User: A lone tryptophan lies among the strands and helices of this site on KefF, an ancillary protein of bacterial potassium efflux. How does my nanobody sit there?

Target: MILIIYAHPYPQHSHANKRMIEQAEQLEGVEIRSLYHLYPDFNIDIAAEQQALSRADLVVWQHPMQWYSVPPLLKLWLDKVLAHGWAYGHNARALHGKSLLWAVTTGGGVHHFDIGSHPGFEVLAQPLQATALYCGMNWLPPFVTHCTFICDDETLQAQARHYRQRLLDWQEAPRG

Starting nanobody: EVQLVESGGGLVQAGGSLRLSCVASGIDLSDYQLAWYRQPPGNERDWVATIDAKYPLYADSVKGRFTVSRDNAKNTLYLQMNSLEPEDTATYYCWDTYYSIWGQGTLVTVSS

Modelled complex:
């Protein structure tokens, strides 16, 4: 089971994430939870989210990059749903052994993340990686779409097909 | 220090072939997304091809003529370019999506 936690505050302003979701929907065994659609008032149903996480073997955090980080509702989801005594802490193993894929899009300029101009992009993954590892999850190589470099429709569609292929490969991988 | 170094560019006649290489140092190219871009003289960078793990995708302008591949043991990304046309004249860059780094580029000139 793949669970995509999708957090896009303004889906009409980014076509990259929309194409990725449309491609992922073609796969069996994929559940998509669109946080801004489920919780427009920021009142997260923690029990429902934890039940969805319990069913998943791969968890995907899919979102646009906002101010070098996650959208606020995804941050709130992490804070509320990854609870002490459930996701981490003494004897908490609810997420242990699950895989985590960070699926992020960026809207920066062509050279926004160039060496010497900004923090290296991999630095921005570290807080989420640390979170996943602390909860006992296996951090997979992130899936990154830089919309400014791949803004034309052909390129965005190619990235979305790669996203689907990444998920399909994970589903078909032998489980040892 | 993380670096990408492209090589294999040069002058070639239309219909000819070249193979470009991109060697990484300071990182393992085992992240799943690598790409080739090209910048024709006086123009913006255009996407050429992306490879995620072993699965390549291509821009329509190069499909059937170009092949992207990777050799993880050599930490190297390749671009095989066949049936070259004058419109393929550009500086070719390899790009690592996760580290968001570019190589310095290698110039390909295709003469009539």
């Amino acid at each position: 089971m793949i669970l995509i936690i999708y957090a896009h505050p303004y889906p009409q302003h980014s076509h990259a994430n929309k194409r990725m979701i449309e491609q992922a929907e073609q796969l069996e065994g994929v559940e998509i939870r669109s946080l801004y659609h489920l919780y427009p008032d920021f009142n997260i149903d923690i029990a429902a989210e934890q039940q969805a996480l319990s069913r998943a073997d791969l968890v995907v955090w899919q979102h646009p990059m906002q101010w070098y980080s996650v959208p606020p509702l995804l941050k709130l989801w992490l804070d509320k749903v990854l609870a002490h005594g459930w996701a981490y802490g003494h004897n908490a193993r609810a997420l242990h052994g699950k895989s985590l894929l960070w699926a992020v899009t960026t809207g920066g300029g062509v050279h926004h993340f160039d060496i010497g101009s900004h923090p290296g992009f991999e630095v921005l993954a570290q807080p989420l990686q640390a979170t996943a590892l602390y909860c006992g999850m296996n951090w997979l190589p992130p899936f990154v779409t830089h919309c400014t470099f791949i803004c034309d429709d052909e390129t965005l569609q190619a990235q979305a097909r790669h996203y689907r292929q990444r998920l399909l490969d994970w589903q078909e991988a032998p489980r040892g | 220090e993380v670096q990408l170094v492209e090589s294999g560019g040069g002058l070639v006649q239309a219909g000819g072939s070249l193979r470009l290489s991109c060697v990484a140092s300071g990182i393992d190219l085992s992240d799943y997304q690598l790409a080739w871009y090209r910048q024709p003289p006086g123009n913006e960078r255009d996407w050429v091809a992306t490879i995620d793990a072993k699965y390549p995708l291509y821009a329509d302008s190069v499909k059937g003529r170009f092949t992207v591949s990777r050799d993880n043991a050599k930490n190297t990304l390749y671009l095989q370019m066949n049936s070259l046309e004058p419109e393929d004249t550009a500086t070719y860059y390899c790009w690592d999506t996760y580290y968001s780094i570019w190589g310095q580029g290698t110039l390909v000139t295709v003469s009539s």

Advisor: All structures and outcomes here are computed estimates that only experiments could confirm. Numbering runs sequentially along each chain. The binder's CDR1 meets target Pro141 and Phe143, CDR2 follows the helix bearing His162, and CDR3 lies against Phe121, Glu122 and the Val144 strand.

User: What does p.Tyr55Leu + p.Ser100Tyr do to the binder?

Advisor: It comes out far behind the start in the prediction. Originally, Tyr55 hydrogen-bonds to target Asp169 and Ser100 touches target Phe121. The variant has no reliable placement, and neither swap can be blamed separately.

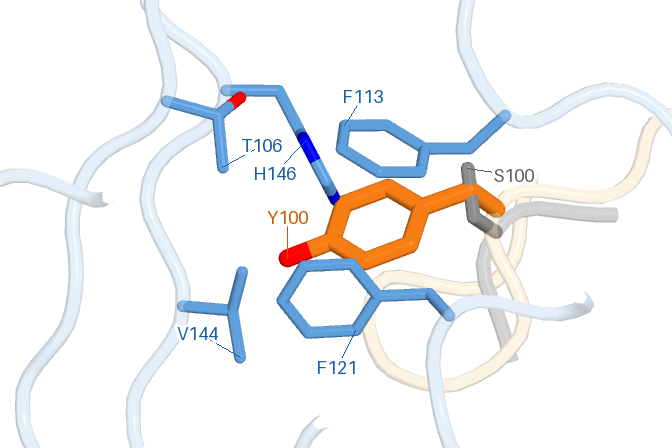
The p.Ser100Tyr swap overlaid on the earlier pose near target Phe113 and Phe121, with the old side chain gray, the new orange and target residues blue. Only one of the repeated predictions is pictured each time, with dashes for its possible hydrogen bonds; the discussion ignores those that don't recur across predictions.

User: And p.Ile101Pro in CDR3?

Advisor: This design falls behind. Ile101 has no lasting target contact, yet the pose becomes uncertain, perhaps because proline constrains the loop's backbone.

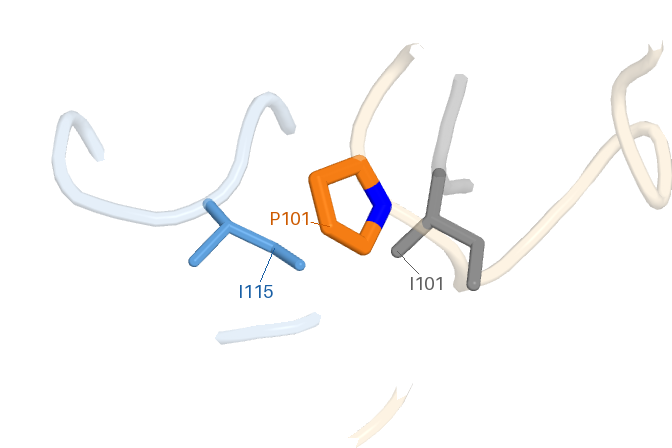
The p.Ile101Pro swap on the earlier pose, beside target Ile115.

User: What about p.Ala53Gly + p.Thr97Asp + p.Tyr98Phe?

Advisor: It comes out about level, so the start remains the working design. The binder shifts: position 97 leaves target Val144 and hydrogen-bonds to His118 and His146, while Phe98 pairs with the backbone of target Phe121 and Glu122. Position 53 stays unengaged. Lost packing on target Phe149, Ala158 and His162 may cancel the gains.

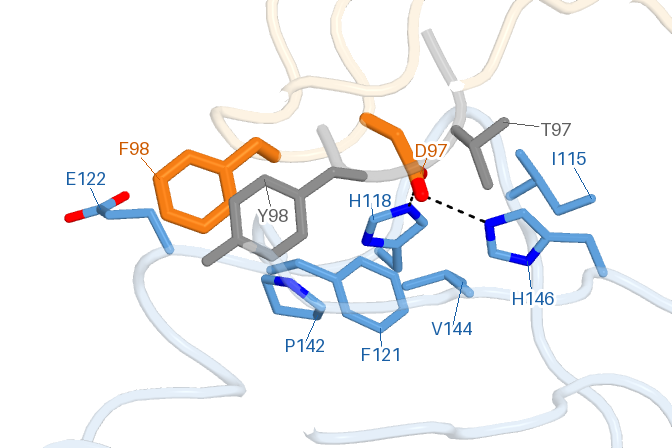
The swaps p.Thr97Asp + p.Tyr98Phe, with target His118, Phe121 and His146.

User: How does p.Ala59Arg + p.Thr97Asn + p.Tyr99Arg fare?

Advisor: The prediction puts it far ahead, making it the working design. Where Thr97 rested against target Val144, Asn97 hydrogen-bonds to its backbone, a natural job for an amide. Arg99 keeps tyrosine's contact with target Glu122 and brings a complementary charge. Arg59 has no steady partner in this model. Any of these swaps could contribute.

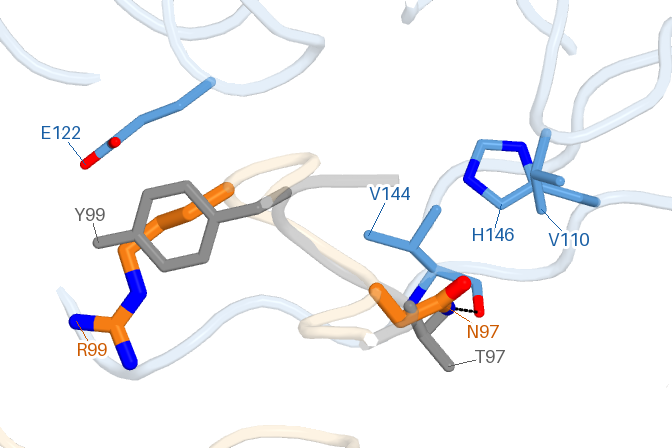
The swaps p.Thr97Asn + p.Tyr99Arg, with target Glu122, Val144 and His146.

User: What happens with p.Asp52Gly + p.Tyr55Thr + p.Arg99Tyr?

Advisor: It lands far behind, without a dependable pose. The swaps remove Asp52's salt bridge to target Arg166, the tyrosine bonding to target Gln165 and Asp169, and the positive charge beside target Glu122. Losing these polar partners together is a plausible cause.

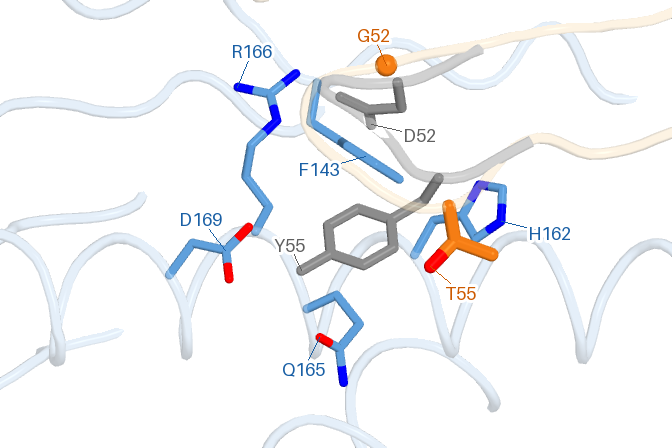
The swaps p.Asp52Gly + p.Tyr55Thr on the earlier pose, near target Gln165, Arg166 and Asp169.

User: And p.Tyr98Phe alone?

Advisor: The prediction is essentially unchanged, and Tyr98 stays. Either ring nestles among target Trp102, Phe121, Ala125, Pro142 and Val144, suggesting that the hydroxyl adds little in this largely nonpolar pocket.

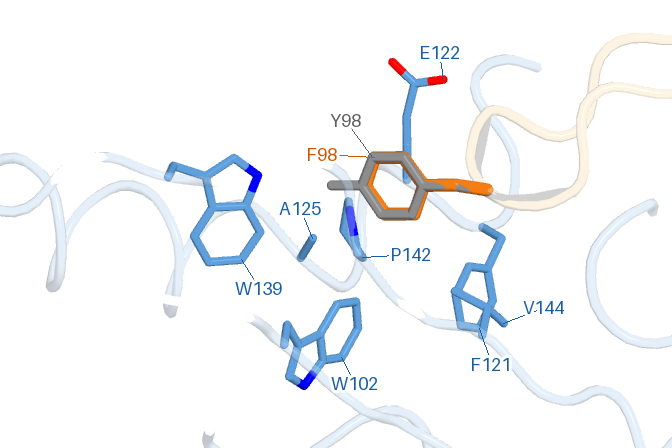
The p.Tyr98Phe swap among target Trp102, Phe121 and Pro142.

User: What of p.Ser30Tyr + p.Asp31Leu + p.Tyr32Pro + p.Arg99Tyr?

Advisor: That design comes out far behind and cannot be placed reliably. In the working design's CDR1, Ser30 is free, while Asp31 and Tyr32 lean on target Pro141. Proline removes an aromatic ring and may distort the loop, though Arg99's charge disappears too.

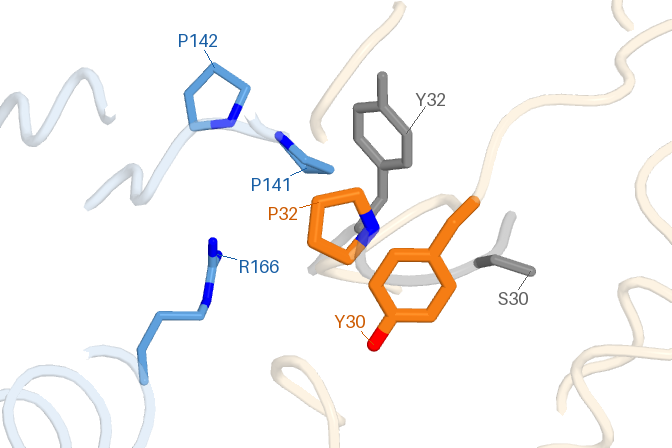
The swaps p.Ser30Tyr + p.Tyr32Pro on the earlier pose, near target Pro141 and Pro142.

User: How about p.Thr50Leu + p.Leu57Ser in CDR2?

Advisor: This pair comes out ahead in the prediction and is carried forward. Leu50 reaches target Gln159, whereas the shorter threonine had no steady contact. Position 57 trades packing on target Ala158 for a hydrogen bond to His162. Longer reach, the new hydroxyl or both may help.

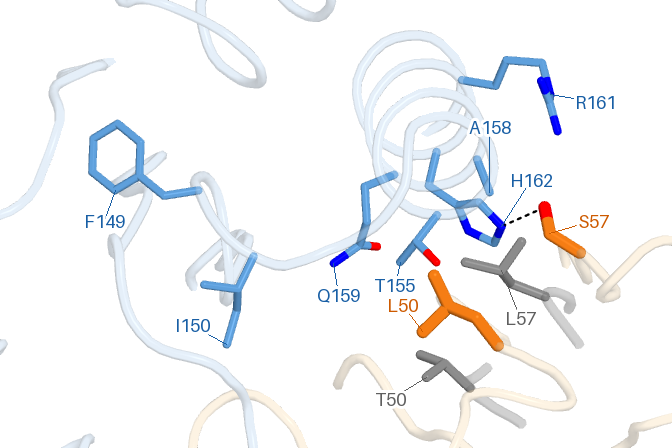
The swaps p.Thr50Leu + p.Leu57Ser, with target Ala158, Gln159 and His162.

User: What does p.Tyr98Glu + p.Ser100Thr give?

Advisor: A design far behind, with an uncertain pose. Glutamate puts a charge where Tyr98's ring met target Phe121, Ala125 and Pro142, close to acidic Glu122. That is probably costly, although branched Thr100 might also crowd target Phe113 and Phe121, which serine touched.

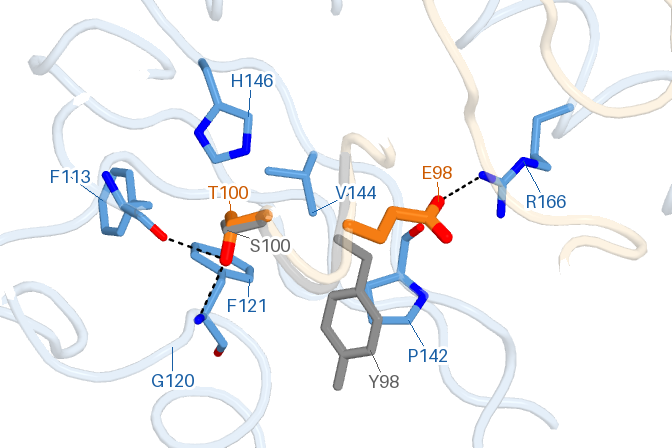
The swaps p.Tyr98Glu + p.Ser100Thr, with target Phe113, Phe121 and Pro142.

User: And p.Arg59Asn + p.Tyr98Asp?

Advisor: It trails far behind in the prediction, with no trustworthy placement. In the working design, Arg59 now forms salt bridges with target Asp152 and Glu154, which neutral asparagine cannot replace. Position 98 again exchanges its ring for an acid, so both swaps are suspect.

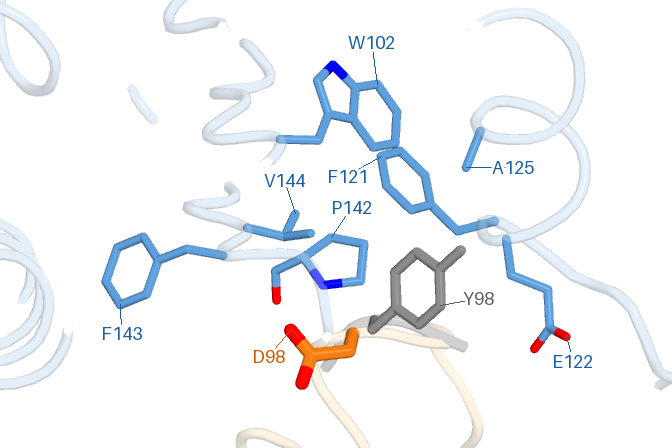
The p.Tyr98Asp swap on the earlier pose, among target Trp102, Phe121 and Glu122.

User: Where does p.Leu50Thr + p.Arg59Ala + p.Asn97Thr land?

Advisor: Far behind. With these starting residues restored, Thr50 only grazes target Gln159, Ala59 loses the salt bridges, and Thr97 touches target Val144 without bonding to its backbone. The replaced residues appear valuable as a group, but their shares are unresolved.

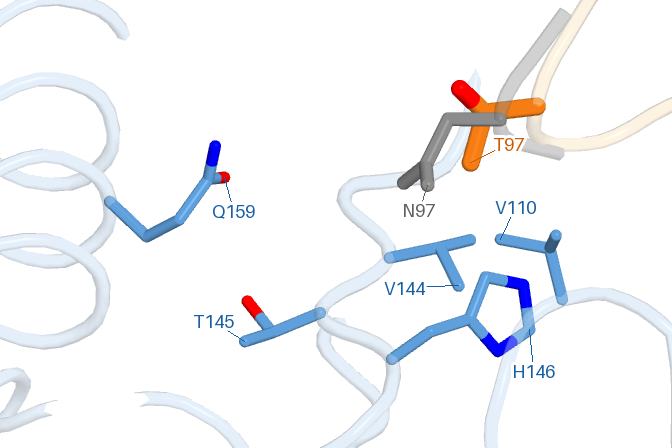
The p.Asn97Thr swap beside target Val144 and His146.

User: What about p.Tyr98Phe on the current working design?

Advisor: Here it comes out ahead and is kept. Phe98 retains most of tyrosine's packing and adds contact with target Trp102 and a backbone hydrogen bond to Glu122. Binder Trp47 also gains a hydrogen bond to target Thr155. Since this swap was level earlier, its benefit seems to depend on how the rest of the binder seats the ring.

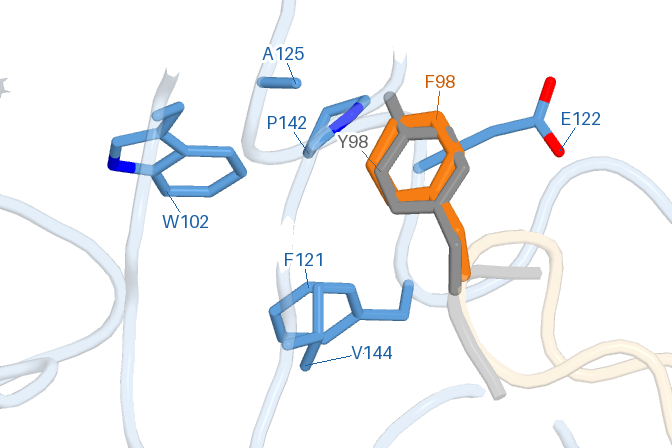
The p.Tyr98Phe swap, with target Trp102, Glu122 and Ala125.

User: How does p.Trp95Tyr + p.Ser100Arg do?

Advisor: The prediction leaves it far behind, its pose unsettled. Trp95 had covered target Val110, and Ser100 had bonded to the backbone of target Phe121. A smaller ring may cover less, and arginine may be too bulky for serine's place.

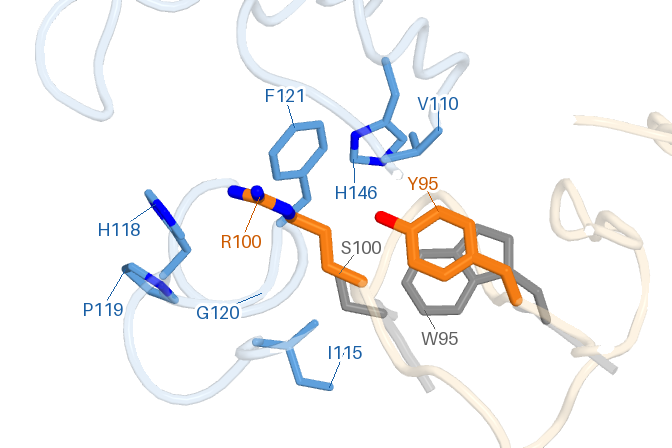
The swaps p.Trp95Tyr + p.Ser100Arg, with target Val110, His118 and Phe121.

User: And p.Ala53Gly + p.Lys54Ser + p.Tyr55Leu + p.Pro56Ala?

Advisor: This comes out ahead and becomes the working design. Unlike the unengaged lysine, Ser54 hydrogen-bonds to target Gln165 and Asp169, taking over from Tyr55, while Leu55 lies against target Arg161, His162 and Gln165. Gly53 and Ala56 only brush the target. Leu55 also appeared in a design that fell far behind; it may work here because serine supplies the bonds, or because position 100 stays small.

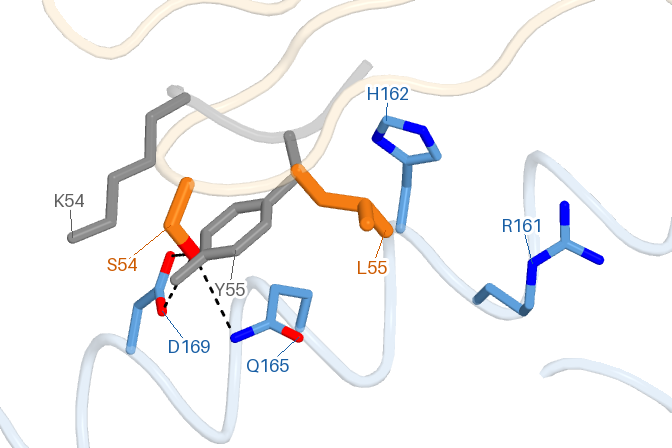
The swaps p.Lys54Ser + p.Tyr55Leu, with target Arg161, His162, Gln165 and Asp169.

User: What happens with p.Tyr32Phe + p.Ser54Lys + p.Ser57Leu + p.Asn97Thr?

Advisor: It comes out far behind in the prediction and lacks a convincing pose. Ser54, Ser57 and Asn97 had hydrogen-bonded to the target's helix and strand, so their removal is a likely cause. The swap at 32, beside target Pro141, keeps a ring, but its effect cannot be separated.

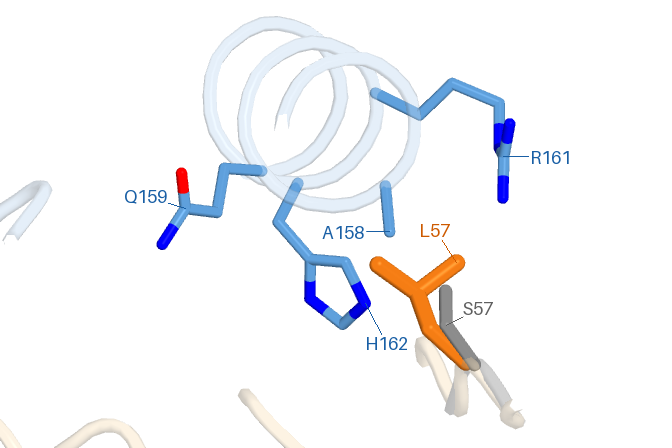
The p.Ser57Leu swap on the earlier pose, near target Ala158 and His162.

User: Which design is best overall?

Advisor: The working design, which comes out far ahead of the start with a confidently predicted interface. It carries p.Thr50Leu + p.Ala53Gly + p.Lys54Ser + p.Tyr55Leu + p.Pro56Ala + p.Leu57Ser + p.Ala59Arg + p.Thr97Asn + p.Tyr98Phe + p.Tyr99Arg.

Final nanobody: EVQLVESGGGLVQAGGSLRLSCVASGIDLSDYQLAWYRQPPGNERDWVALIDGSLASYRDSVKGRFTVSRDNAKNTLYLQMNSLEPEDTATYYCWDNFRSIWGQGTLVTVSS

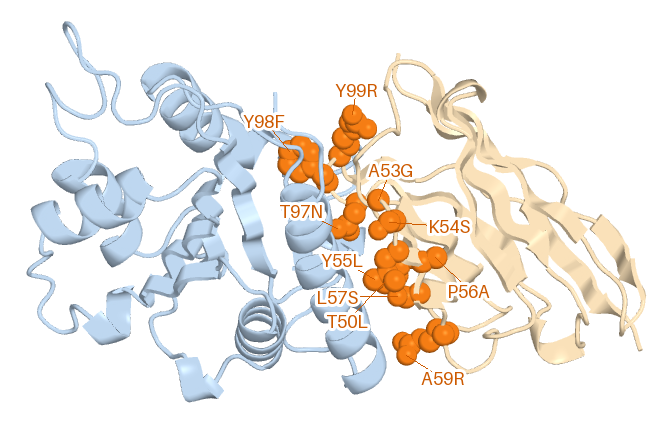
The final complex, with the target pale blue, the binder pale orange and side chains that differ from the start as orange spheres.

User: So what does this target want from a binder?

Advisor: In CDR3, the predictions favor an aromatic ring at 98, here phenylalanine, against target Trp102 and Phe121. Around it they favor Asn97 bonding to the target's Val144 backbone, Arg99 beside target Glu122, and Trp95 over target Val110.

In CDR2, they favor small hydrogen-bonding side chains at 54 and 57, leucines at 50 and 55 along the helix, and matched charges: Asp52 for target Arg166, and Arg59 for target Asp152 and Glu154.

They discourage acids at 98, larger residues at 100, and proline at 32 or 101. Only phenylalanine at 98 and proline at 101 appear as single swaps, so the other preferences are inferred from combinations.